# Reshaping a minibinder against a response regulator domain

The starting design is a helical, 64-residue minibinder that lays its second and third helices against its target, a response regulatory domain-containing protein.

Target: MPRVLVVDDQADVRAMISIVLRIHRFEIVEAGSAASALKLFEDASFDLAIVDIFLQGTNGSDLIAAMRARVLGLPVIAISGMTALDFLSETPELSDVVCLQKPFRPLDLMRAIESAMGSARPRGDAIAGAAL

Starting binder: DEKEAEALLKRLKILAKGGKYDKEFYEILDELMVRGLASNFPKKLRKEFIEVAEEFLKKEEEKQ

The binder's M33, F49, I50, A53 and L57 cover a hydrophobic stretch of target helix formed by M16, I19, V20 and I23, while its V34 and L37 meet the target's P103–R105 loop. Salt bridges reach target D12, R22 and R105. All structures and binding effects here are computed, not measured.

Each candidate modifies the reference, the best design so far.

## L57I+K58E

Problem: What is the net effect of L57I+K58E on binding?

Solution: None is predicted. I57 keeps leucine's contacts with target I19, R22 and I23, and position 58 only grazes R22 with either charge.

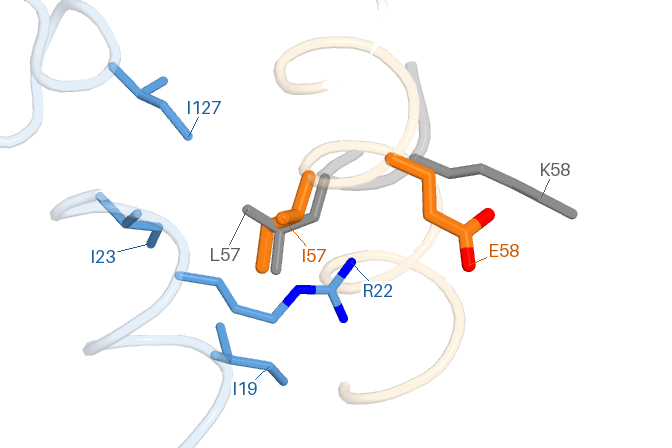
L57I+K58E near target I19, R22 and I23, with old side chains gray, new ones orange and target residues blue. Throughout, dashed lines are the polar contacts of just the one model drawn; the text counts only contacts that most of the models share.

## V34L+L37F+R46E

Problem: Is V34L+L37F+R46E an improvement or a regression?

Solution: A large predicted regression. No reliable pose emerges to explain it, though R46E replaces the salt-bridge partner of target D12 with a potentially repulsive charge.

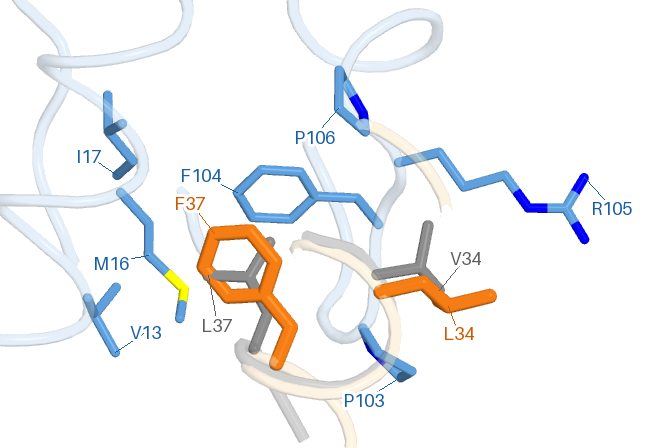
V34L and L37F beside target P103, F104 and R105.

## Y26L+L32A+I50V

Problem: Does Y26L+L32A+I50V improve on the reference?

Solution: No, modelled binding falls sharply. The smaller V50 keeps target A15 but loses D12, M16 and I19. Binder position 26 trades target A128–A130 for I23, and binder E31 loses its salt bridge. Any of these could contribute.

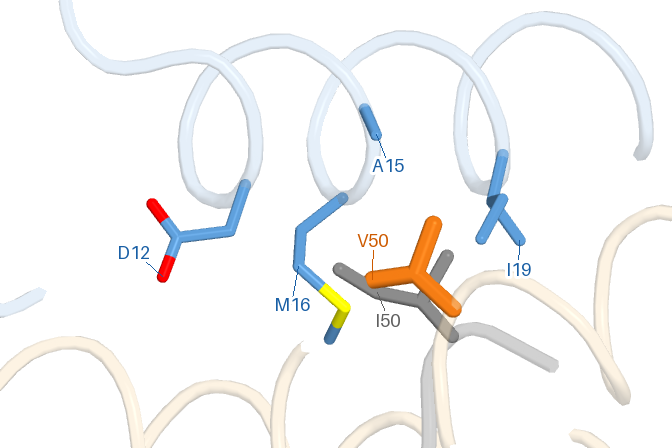
I50V with target D12, A15, M16 and I19.

## V34F

Problem: Is V34F tolerated without loss of affinity?

Solution: Yes, and predicted affinity even improves. Valine reaches only target R105, whereas the phenyl ring extends from helix 2 to P103 and F104 too, probably burying more of the loop. This candidate becomes the reference.

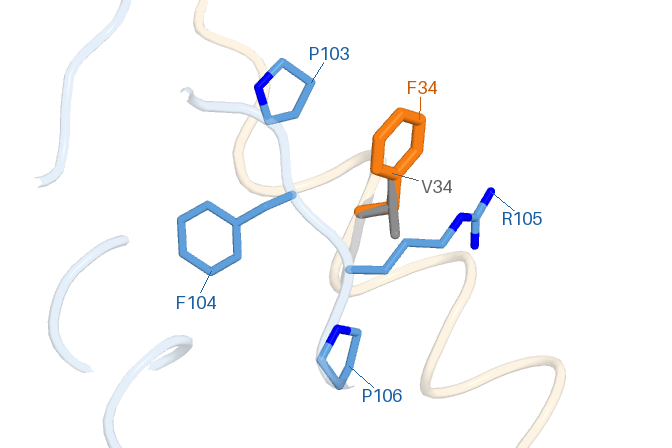
V34F beside target P103, F104 and R105.

## Y21F

Problem: Is the Y21F candidate a stronger binder?

Solution: No, it is predicted to bind about as well. With or without its hydroxyl, this loop residue makes no lasting target contact.

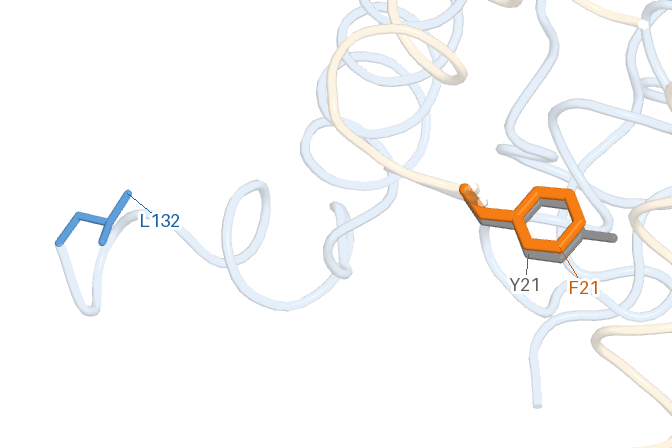
Y21F with target L132.

## I50W+E61W

Problem: What does I50W+E61W do to binding overall?

Solution: It brings a large predicted loss, with no dependable pose. Tryptophan may be too bulky for I50's place against the target helix, and it cannot reproduce E61's salt bridge to target R22.

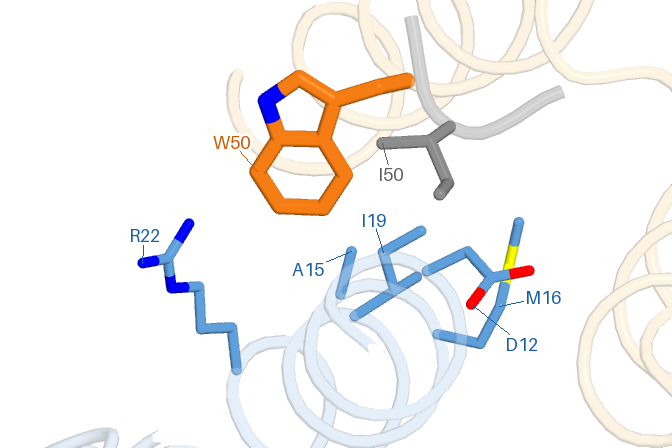
I50W with target A15, M16 and I19.

## G36A

Problem: Is G36A a step forward or back?

Solution: A step back in predicted binding. Glycine hardly reaches target M16, while alanine's methyl rests against it. The added contact does not explain the loss, though crowding is possible.

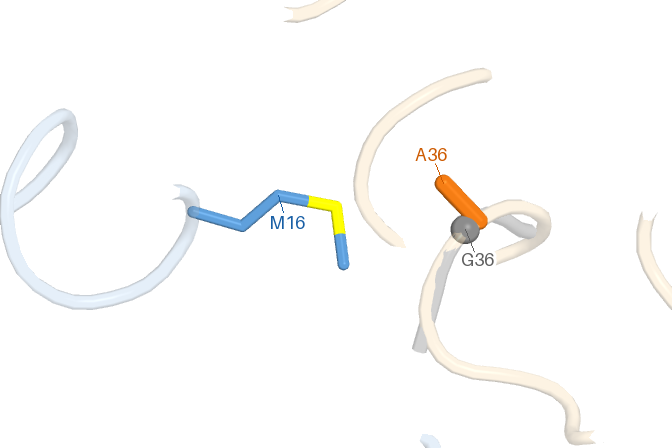
G36A beside target M16.

## D30S+E61Y

Problem: Is D30S+E61Y an improvement over the reference?

Solution: No, it is modelled as on par. Salt bridges to target R105 and R22 disappear, but Y61 hydrogen-bonds to R22's backbone and lies against R22 and R25, perhaps compensating.

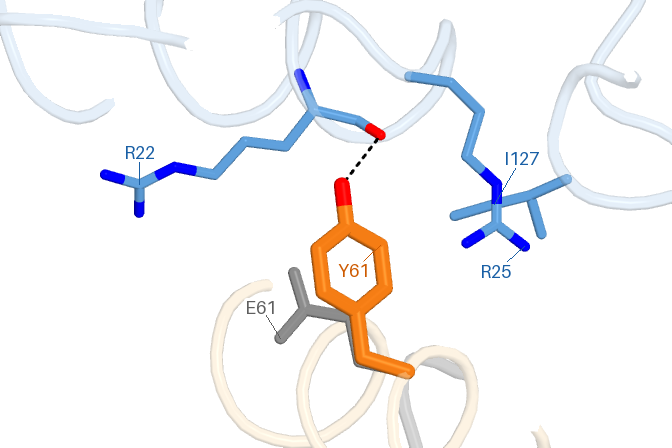
E61Y with target R22 and R25.

## Y21R+I50Y

Problem: Can the binder take Y21R+I50Y without losing affinity?

Solution: No, predicted affinity drops steeply. Position 21 still has no stable contact, while Y50 keeps target A15 and I19 but loses D12 and M16. An aromatic ring may fit this site poorly.

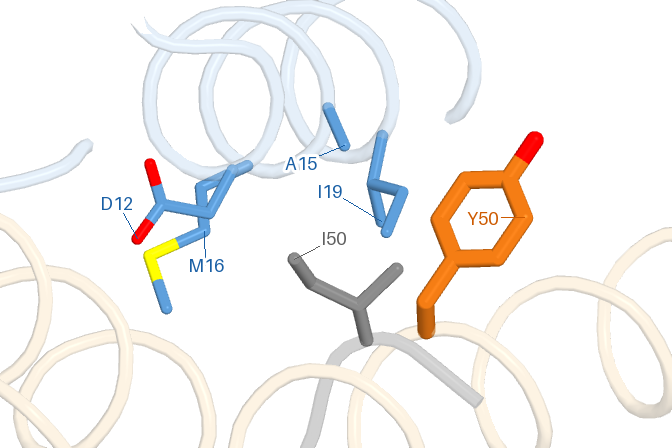
I50Y with target D12, A15, M16 and I19.

## D30Q+L37M+A53S

Problem: Does D30Q+L37M+A53S bind more strongly?

Solution: No, it is predicted to be weaker. M37 retains leucine's contacts, but neutral Q30 gives up the salt bridge to target R105, and S53 brings a polar group to hydrophobic target I19. Their effects cannot be separated.

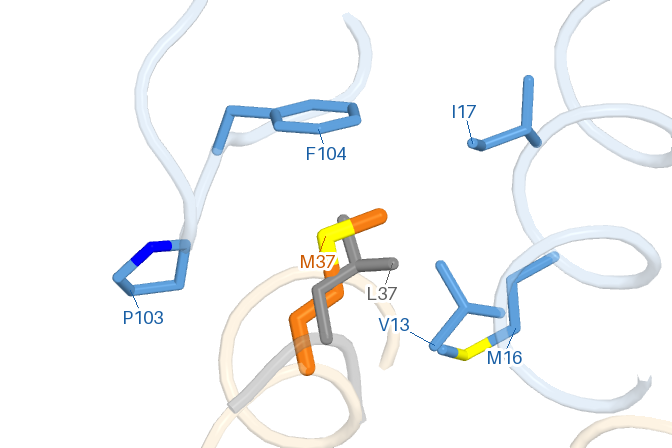
L37M with target M16, P103 and F104.

## D30E+L32N

Problem: What is the net effect of D30E+L32N?

Solution: A large loss in computed binding. E30 stays on target P106 but misses the R105 salt bridge. Position 32 only brushes target M16 either way, so polar asparagine may instead disturb the binder's own packing.

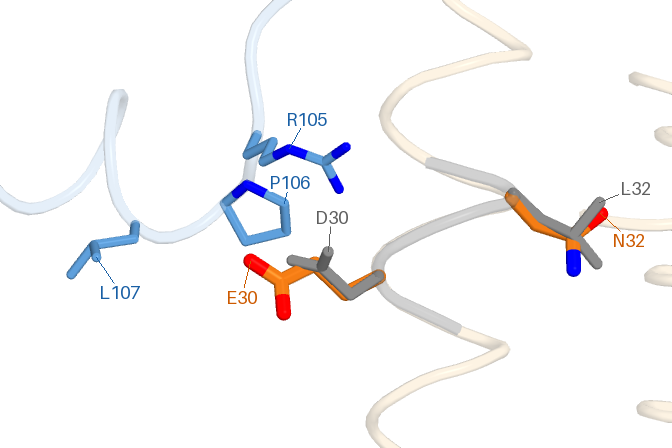
D30E+L32N with target R105 and P106.

## R46H+L57Y

Problem: Is R46H+L57Y an advance or a regression?

Solution: A severe predicted regression, with a shifted pose. H46 replaces the salt bridge to target D12 with a hydrogen bond and leaves M16. Y57 hydrogen-bonds to the target's E30 but abandons I19 and I23. The new bonds apparently cannot repay the lost packing.

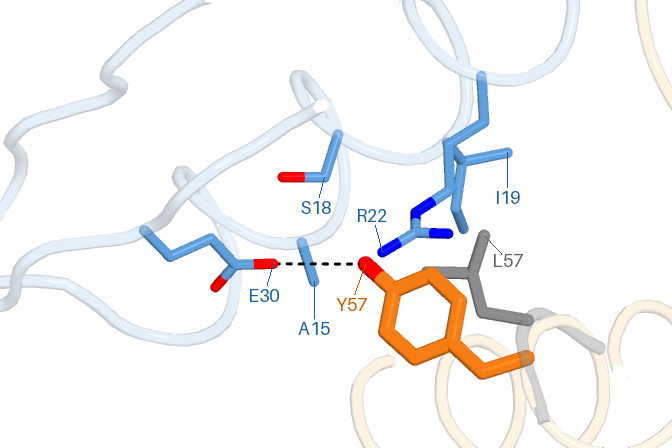
L57Y near target I19, R22 and E30, with the old binder overlaid on the new pose.

## L29F+E54Q

Problem: Does L29F+E54Q improve on the reference?

Solution: Yes, predicted binding improves. Q54 settles against target I19, which glutamate only skimmed, and a neutral amide may suit that greasy surface better. F29 lightly touches target I19 and I23, while binder I50 loses A15 and I19. Both substitutions enter the reference.

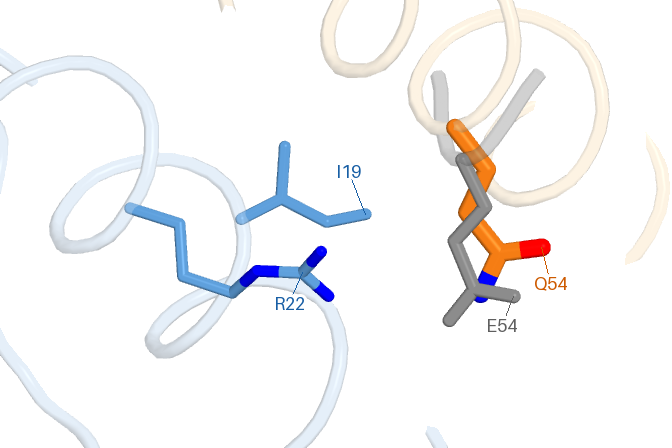
E54Q beside target I19 and R22.

## D1S+D30E+F34Y

Problem: Is D1S+D30E+F34Y tolerated?

Solution: Yes, with predicted affinity about unchanged. Y34 preserves the ring's loop contacts, and position 1 stays off the interface. E30 trades target R105 for P106, and its tolerance here points toward L32N in the earlier loss.

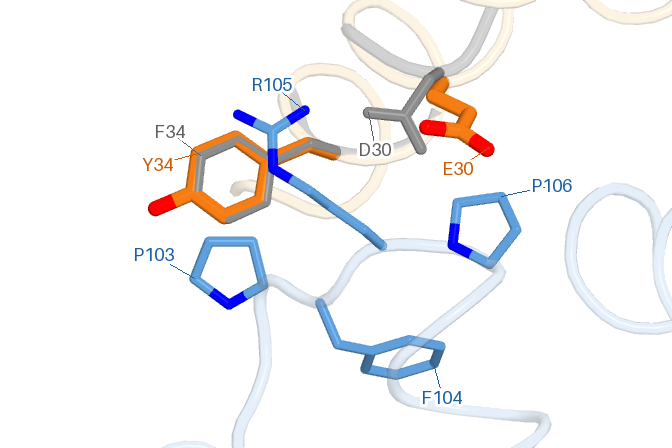
F34Y and D30E along target P103–P106.

## F34L+K47R+L57Y

Problem: Is F34L+K47R+L57Y a stronger binder?

Solution: No, it is modelled as weaker. L34 meets the same loop residues with less surface, R47 retreats from target D12, and Y57 again loses target I19. Binder E61's salt bridge also disappears.

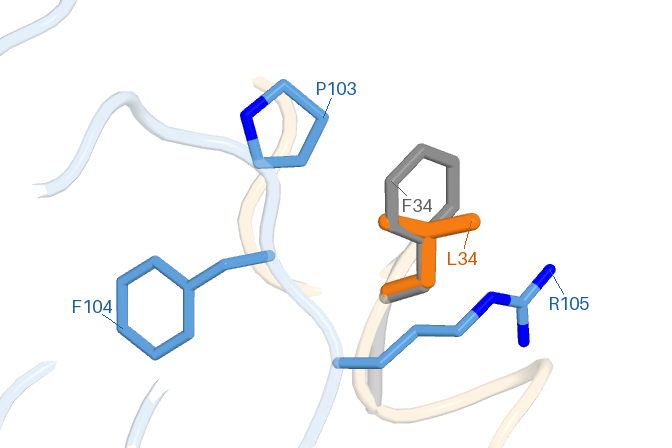
F34L beside target P103, F104 and R105.

## K17D+L57V

Problem: How does K17D+L57V change binding on balance?

Solution: No net effect is predicted. Position 17, on helix 1, has no steady target partner. V57 keeps target R22 and I23 but releases I19, which binder F29 picks up, possibly offsetting the loss.

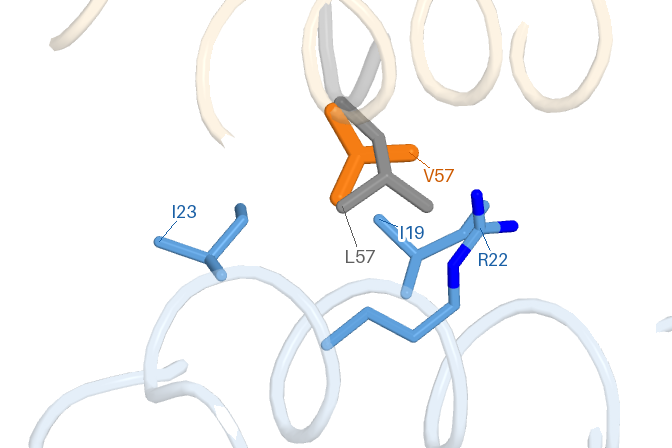
L57V with target I19, R22 and I23.

## A7R+M33I+E60I

Problem: Is A7R+M33I+E60I an improvement or a regression?

Solution: A predicted improvement, and the new reference. I33 keeps methionine's contacts with target M16, V20 and P106, while I60 exchanges a backbone hydrogen bond with target R25 for packing against I23. R7 makes no stable contact, so the isoleucines seem the likelier contributors.

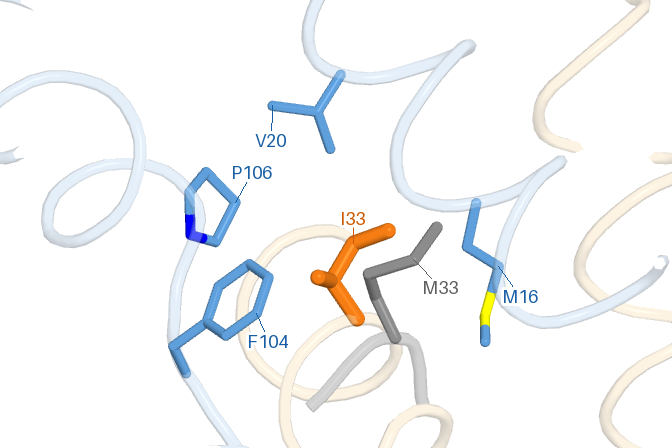
M33I with target M16, V20 and P106.

## K43D+I60V

Problem: Does K43D+I60V bind better than the reference?

Solution: Yes, it is predicted to, and it becomes the reference. D43 loses lysine's faint contact with target D12, and V60 eases away from target I23. However, binder K47 gains a salt bridge to D12, perhaps because the charge reversal one turn away repositions it.

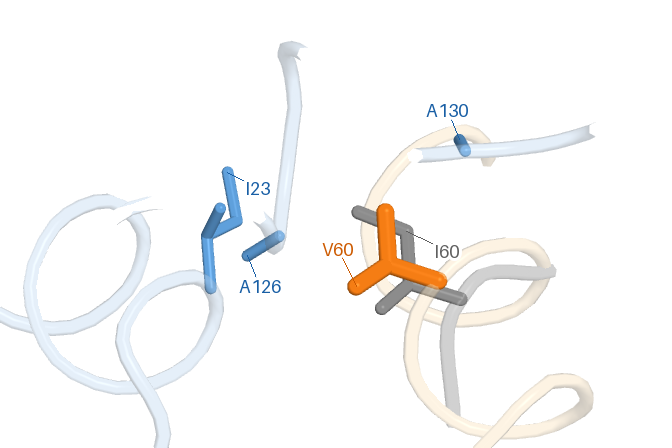
I60V with target I23, A126 and A130.

## A53E+K63I+Q64M

Problem: Is A53E+K63I+Q64M tolerated without loss of affinity?

Solution: No, predicted affinity falls heavily, and the pose is uncertain. Position 63 previously had no steady contact and Q64 touched target R25. A plausible culprit is A53E, which puts a larger, charged group where alanine met target I19.

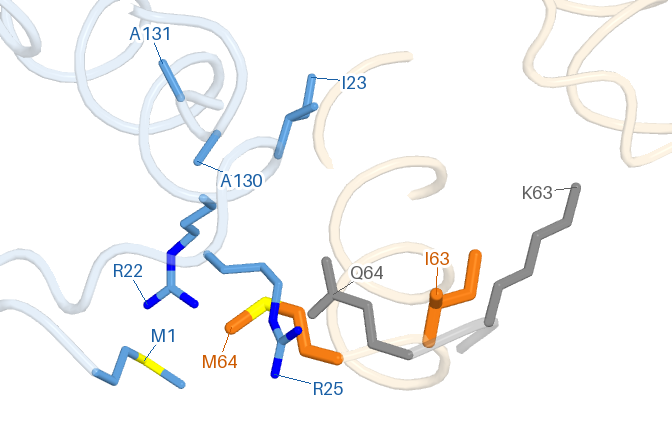
K63I and Q64M with target R22, I23 and R25.

## What this target wants from a binder

The best design is the K43D+I60V candidate, which carries A7R+L29F+M33I+V34F+K43D+E54Q+E60V relative to the start. Its interface is confidently modelled, and it is predicted to bind far better than the starting design.

Final binder: DEKEAERLLKRLKILAKGGKYDKEFYEIFDELIFRGLASNFPDKLRKEFIEVAQEFLKKVEEKQ

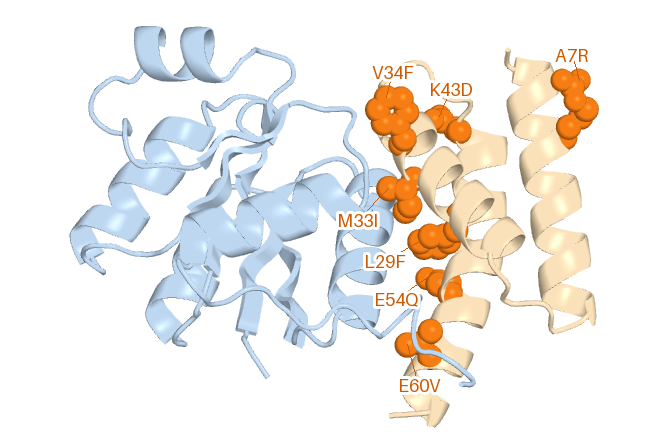
The final complex, with the target pale blue, the binder pale orange and side chains changed from the start as orange spheres.

The predictions favor an aromatic ring at binder position 34 against the target's P103–R105 loop, the only gain traced to a single substitution. Beside it, aliphatic I33 and L37 cover target M16 and its surroundings, joined by F49 and I50 from helix 3. Small A53 and neutral Q54 suit target I19, while F29, F56 and an aliphatic residue at 57 cover target I23.

Around this hydrophobic center, the favored design pairs its D30 and E31 with target R105, and its R46 and K47 with target D12, although D30's salt bridge appears dispensable in some combinations.

The predictions disfavor alanine in place of binder G36. Less certainly, since these changes come with others, they also argue against replacing L32 or R46, valine or aromatics at 50, polar residues at 53, and tyrosine at 57.